# Reshaping a minibinder against Profilin-P

The starting design was a helical minibinder of 63 residues, and its target was Profilin-P from Physarum polycephalum. All structures and binding effects described here were computed, and none were measured.

Target sequence: SWQTYVDEQLVGTGQLDGAIIIGLDGNSWASKNLTLKAGEGQAIAALFKTPANVFASGITINGIKYMGIKGDSRSIYGKKGATGVATVITGQCILIGYYNEKQQPGNAALVVEKLADYLIENGY

Starting design: QSIFEALRKYKDAQGLAAVVSALLDDPRYSEEEIKREVRRALREARGRYSKIAVAFLKNFLKM

The two are predicted to dock like this:
């Protein structure tokens, strides 16, 4: 299930403090330790249509604005101090992972990217 | 010194974001020091940065 992916393949890795999977319409399918405020899911989905905008606007998750540090057709990453978010789009959804100051940004991003690869390979 | 020269090496937002991100992860530099160098780069860039790159740097300075 989508919740099992969040629990086991995202947060359960220890590399993310929270995670959400949203549909391409911006609605949440599953989450753990991370919530989106109204409109944020739709705004994230819209960023993937013009990803370079993240460098100007940032990416906002749970009311927190993250500085856009990567923005292409596949991935949008944000950073705020030692914390950050990695987001990756697939054919059907967007994976969102949050890492805290005790976690390594590269490992957090890799966890999200790896699940995205798996989902894409399996038709999602 | 020479690591901050990377701020003038790239004109695009993606390249500058990579440099700023790397600097923020480097324990040798404080966020205040990085912002000071970004302000200096913006003053001295002579319009070499793309429009989105300028927006990125200004947004970083506001955070």
């Amino acid at each position: 299930s989508w919740q099992t992916y969040v629990d086991e393949q995202l947060v359960g890795t220890g590399q993310l403090d929270g995670a959400i999977i949203i549909g391409l319409d911006g609605n949440s399918w599953a989450s753990k330790n991370l919530t989106l405020k109204a409109g944020e899911g739709q705004a994230i989905a819209a960023l993937f249509k013009t990803p370079a905008n993240v460098f100007a606007s940032g990416i906002t998750i749970n009311g927190i604005k993250y500085m856009g540090i990567k923005g292409d057709s596949r991935s949008i990453y944000g950073k705020k101090g030692a914390t950050g978010v990695a987001t990756v789009i697939t054919g059907q959804c967007i994976l969102i992972g949050y890492y805290n100051e005790k976690q390594q940004p590269g490992n957090a991003a890799l966890v999200v990217e790896k699940l995205a690869d798996y989902l894409i390979e399996n038709g999602y | 010194q020479s690591i901050f020269e990377a701020l003038r090496k790239y004109k695009d937002a993606q390249g500058l974001a990579a440099v700023v991100s790397a600097l923020l992860d480097d324990p040798r530099y404080s966020e205040e020091e990085i912002k000071r160098e970004v302000r200096r780069a913006l003053r001295e860039a002579r319009g070499r940065y793309s429009k989105i790159a300028v927006a990125f740097l200004k947004n970083f300075l506001k955070m």

The binder laid its second and fourth helices across a target surface made of helix and strands. From helix 2, A13, Q14 and A17 gathered around target F55, while D25 formed a salt bridge with target K79. From helix 4, F56 spanned target F55 and M67, and the binder's V20, F60 and terminal M63 also leaned on that methionine.

Each candidate was compared with the parent sequence, meaning the best design up to that point.

## A17L

Binder A17, in helix 2, sat against target F55 and I69. With leucine there, the candidate was predicted to bind far worse and was dropped. No reliable bound arrangement emerged, which suggested that the space could not hold the larger side chain.

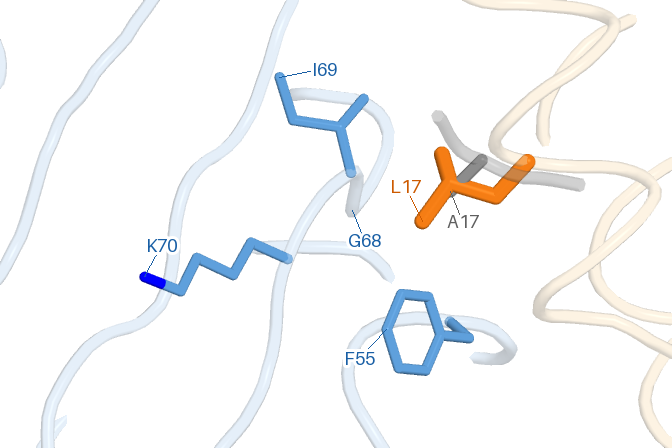
A17L near target F55, G68, I69 and K70, with the old side chain gray, the new one orange and target residues blue. Throughout, dashed lines are the polar contacts of just the one model drawn; the text follows the consensus of the predictions, so the two can differ.

## N59S

In helix 4, binder N59 formed a hydrogen bond with target K65. The serine candidate ranked higher and became the parent sequence. S59 only grazed target A56 and K65, and contacts from binder S21 to target I69 and binder M63 to target Y66 disappeared. These changes did not explain the gain.

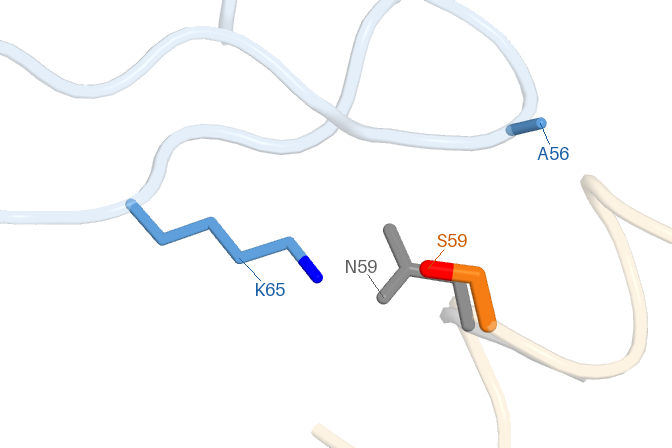
N59S beside target A56 and K65.

## I52Y + F56Y

Tyrosines replaced binder I52, which brushed target A52 and F55, and binder F56, which rested on target F55 and M67. Computed binding went down sharply, and the pair was discarded. The binder could no longer be placed with confidence. Extra bulk at 52 or a buried hydroxyl at 56 could have been responsible.

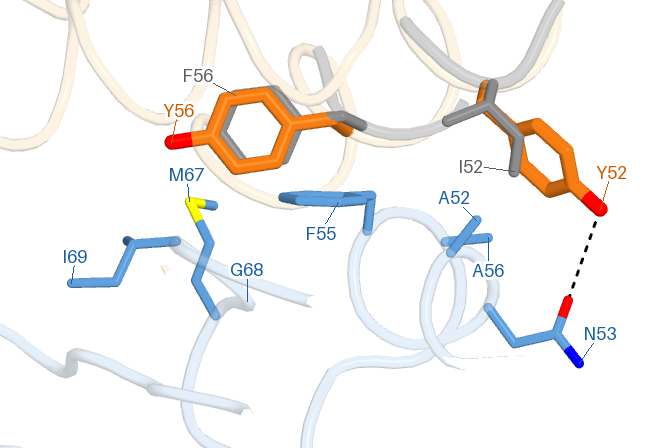
I52Y + F56Y among target A52, F55, A56, M67 and I69.

## K51P + I52L + K58E

Of these helix 4 residues, only I52 kept even light contact with the target, at A52 and F55. The candidate was predicted to bind better, and all three substitutions were carried forward. L52 now settled against both target residues. Leucine's different branching may have suited the patch, although its effect could not be separated from those of the lysine replacements.

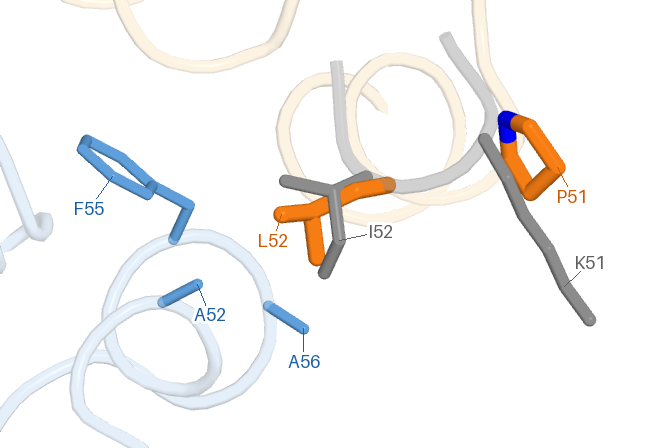
I52L and K51P with target A52, F55 and A56.

## Q14L + L24F + F60V

Binder Q14 lay against target F55, binder L24 skimmed target M67 and K79, and binder F60 pressed on M67. The triple substitution ranked about level with the parent sequence, which stayed in place. L14 still met target F55 and F24 engaged target M67 and G81, but V60 hardly reached M67. Added packing at one site may have offset a loss at another.

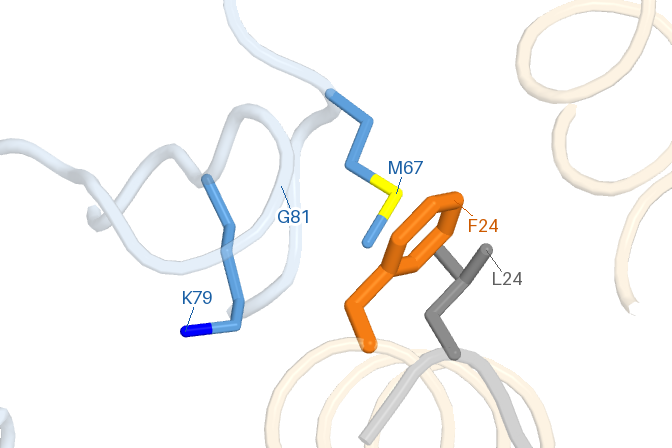
L24F with target M67, K79 and G81.

## F4P + A45N

Neither F4 in binder helix 1 nor A45 in helix 3 had lasting contact with the target. Computed binding went up slightly, and both substitutions joined the parent sequence. The new residues also stayed off the interface, so the contacts offered no explanation.

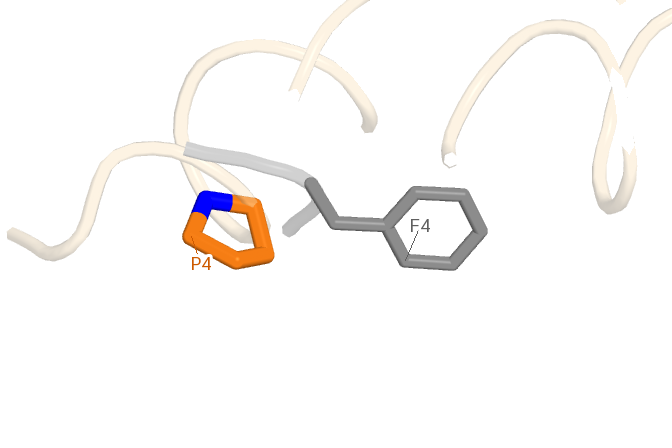
F4P, with no target residue near enough to draw.

## Q14E

Besides touching target F55, binder Q14 made a hydrogen bond to the backbone of target I69. Glutamate left predicted binding essentially unchanged and was not adopted. E14 kept the F55 contact but lost the bond. New contacts from binder S21, L52 and M63 to target I69, A56 and K80, respectively, may have compensated.

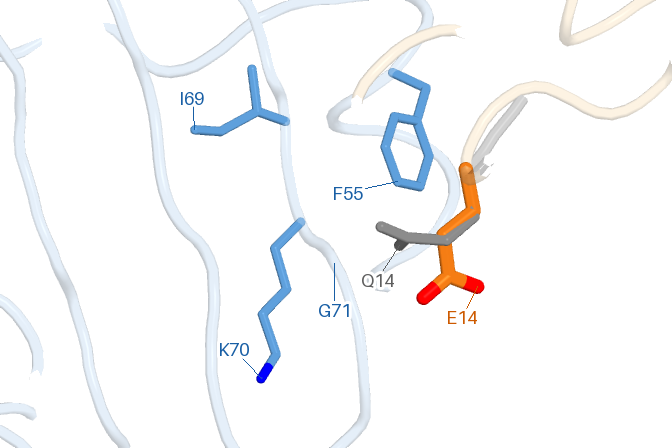
Q14E alongside target F55, I69, K70 and G71.

## M63Q

The binder's last residue, M63, rested on target Y66 and M67. The glutamine candidate ranked slightly lower, so methionine stayed. Q63 made only glancing contact with M67, although binder Q14 gained contacts with target K70 and G71, and binder S21 with target I69. A polar amide was probably a poorer match for this nonpolar surface.

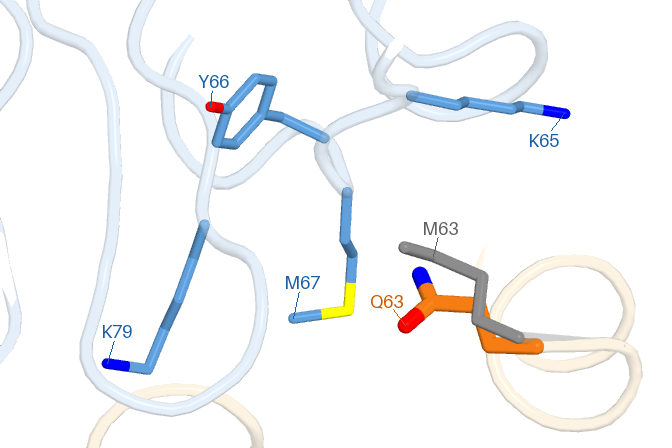
M63Q near target K65, Y66, M67 and K79.

## F60L

Leucine replaced the ring of binder F60, which lay on target M67. Computed binding held roughly steady, and the parent sequence was retained. L60 scarcely reached M67 and binder V20 lost its hold there, while binder L24 shifted from target K79 onto M67. Binder Q14 also picked up target K70 and G71, so the interface seemed able to rearrange around the smaller residue.

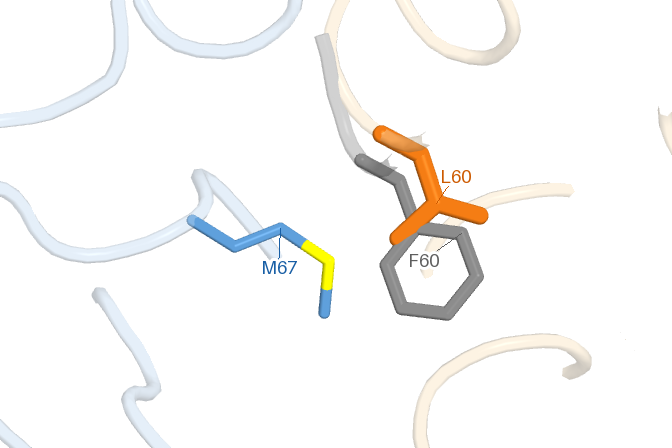
F60L next to target M67.

## Q14M

This candidate put methionine in place of binder Q14, with its contact to target F55 and its bond to the target I69 backbone. It was predicted to bind worse and was set aside. M14 kept the packing but not the bond. That loss alone was an unlikely explanation, since glutamate had given up the same bond without a penalty.

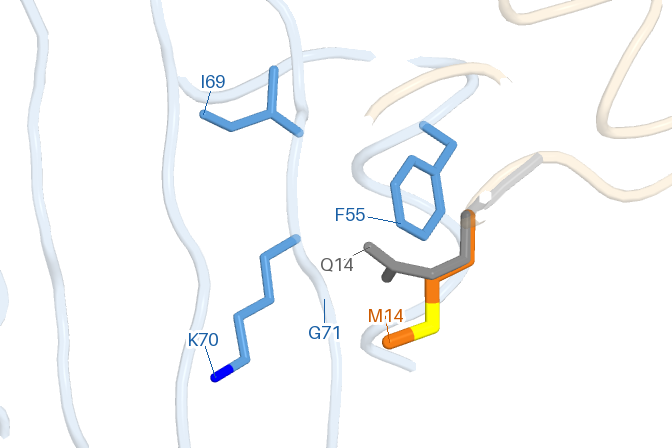
Q14M with target F55, I69, K70 and G71.

## Q14E + A55E + M63Q

Two earlier substitutions returned, at binder Q14 (on target F55 and I69) and M63 (on target Y66 and M67), joined by one at binder A55, which touched target A56. The candidate ranked lower and was not kept.

E55 still met target A56, but E14 lost the backbone bond and sat near the like charge of target D72, and Q63 only brushed M67. Binder V20 and L52 also came away from target M67 and F55, respectively. Repulsion and looser packing may both have contributed.

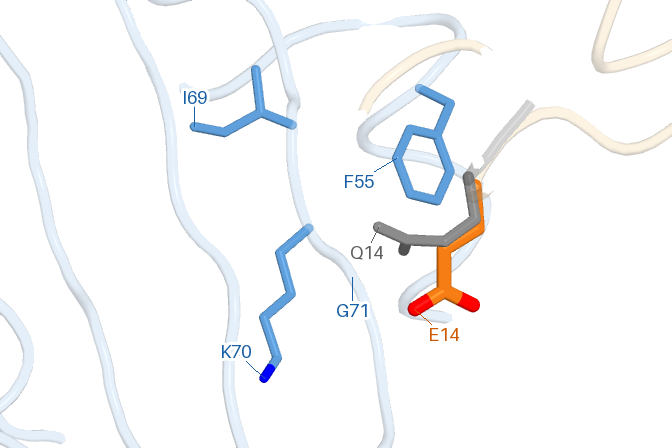
Q14E in this combination, with target F55, I69, K70 and G71.

## S21W + L52Y + F60Y

Binder S21 lightly touched target I69 and K79, binder L52 sat on target A52 and F55, and binder F60 met target M67. With all three replaced, computed binding fell steeply, and the parent sequence stood. No dependable pose was found. Crowding was a plausible cause, but as before, tyrosine at 52 had not been tested alone.

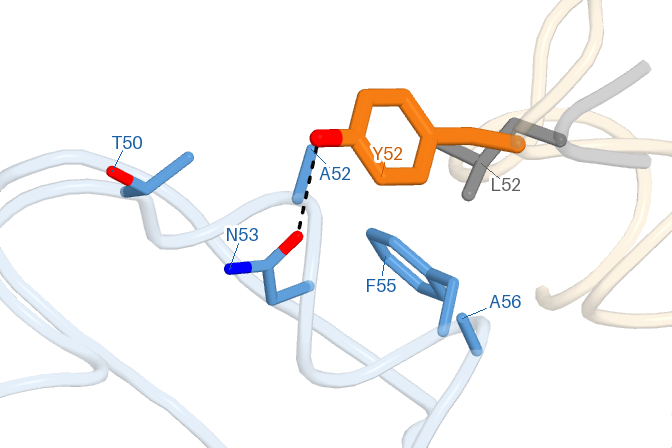
L52Y amid target T50, A52, N53, F55 and A56.

## L57F

Binder L57 belonged to helix 4 but made no consistent target contact. The phenylalanine candidate ranked slightly higher and became the parent sequence. F57 did not engage the target either, leaving the gain unexplained by contacts, though it might have improved the binder's internal packing.

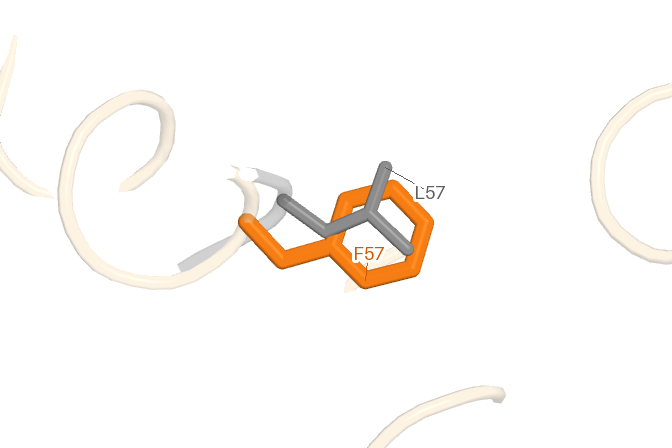
L57F, with no target residue within drawing range.

## A13L + L52E

Binder A13 and L52 both touched target F55, and L52 also covered target A52. This pair was predicted to bind far worse and was rejected. L13 stayed on F55, but E52 had no stable partner, binder Q14 lost target F55 and I69, and binder A55 lost target A56. Charge at a hydrophobic patch, bulk at 13 or both may have unseated the helices.

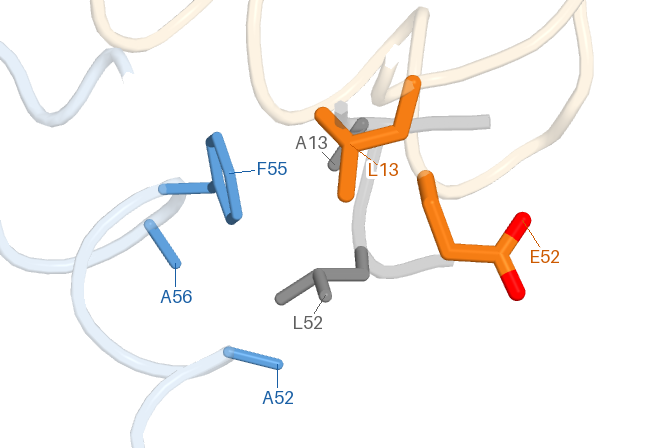
A13L + L52E with target A52, F55 and A56.

## S21F

Binder S21, in helix 2, now lay against target K79. With phenylalanine there, the candidate ranked far lower, and serine stayed. The ring reached target M67, I69 and K79, but the binder lost Q14's backbone bond, V20's contact with target M67 and D25's salt bridge. The ring probably acted as a wedge, gaining contacts at its neighbours' expense.

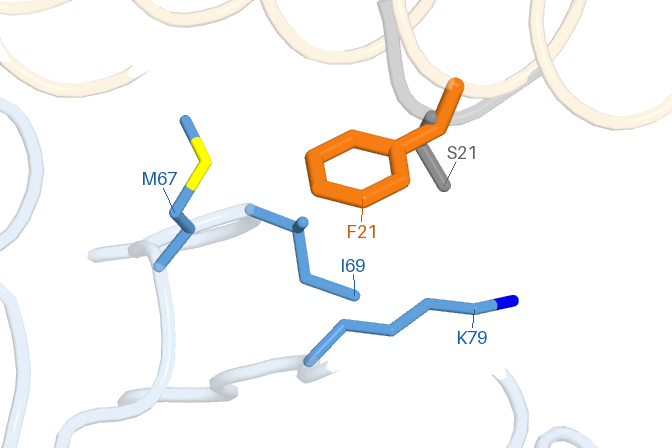
S21F beside target M67, I69 and K79.

## The final design

The best design carried F4P + A45N + K51P + I52L + L57F + K58E + N59S. It was predicted to bind far better than the start, with a confidently modelled interface in which binder S59 formed a hydrogen bond to the backbone of target A56.

Final sequence: QSIPEALRKYKDAQGLAAVVSALLDDPRYSEEEIKREVRRALRENRGRYSPLAVAFFESFLKM

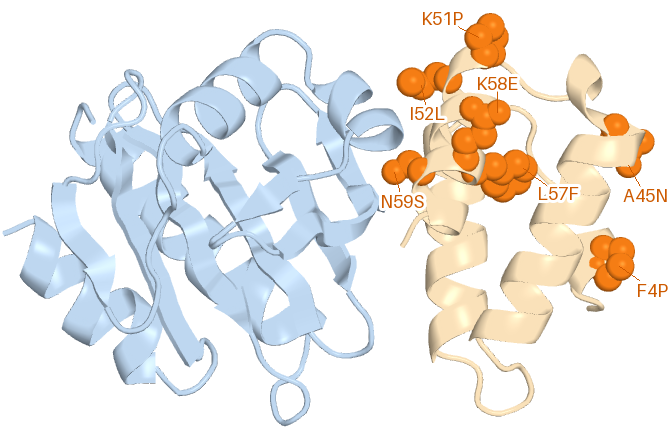
The final complex, with the target pale blue, the binder pale orange and side chains that differ from the start as orange spheres.

## What this target wants

The predictions favored close hydrophobic cover over target F55 and M67, supplied by binder L52, F56 and V20, with a slight preference for methionine over glutamine at 63. Position 60 accepted phenylalanine or leucine. Small residues belonged at binder positions 17 and 21, and possibly at 13 and 55, which were changed only in combinations.

Around that core, the favored design kept polar links: binder Q14 and S59 to the target backbone, and binder D25 to target K79. Serine outranked asparagine at 59, while position 14 tolerated glutamate alone better than methionine.

The clearest thing to avoid was bulk at binder positions 17 or 21. The predictions also disfavored combinations that put tyrosine or negative charge on the face of helix 4 that met the target.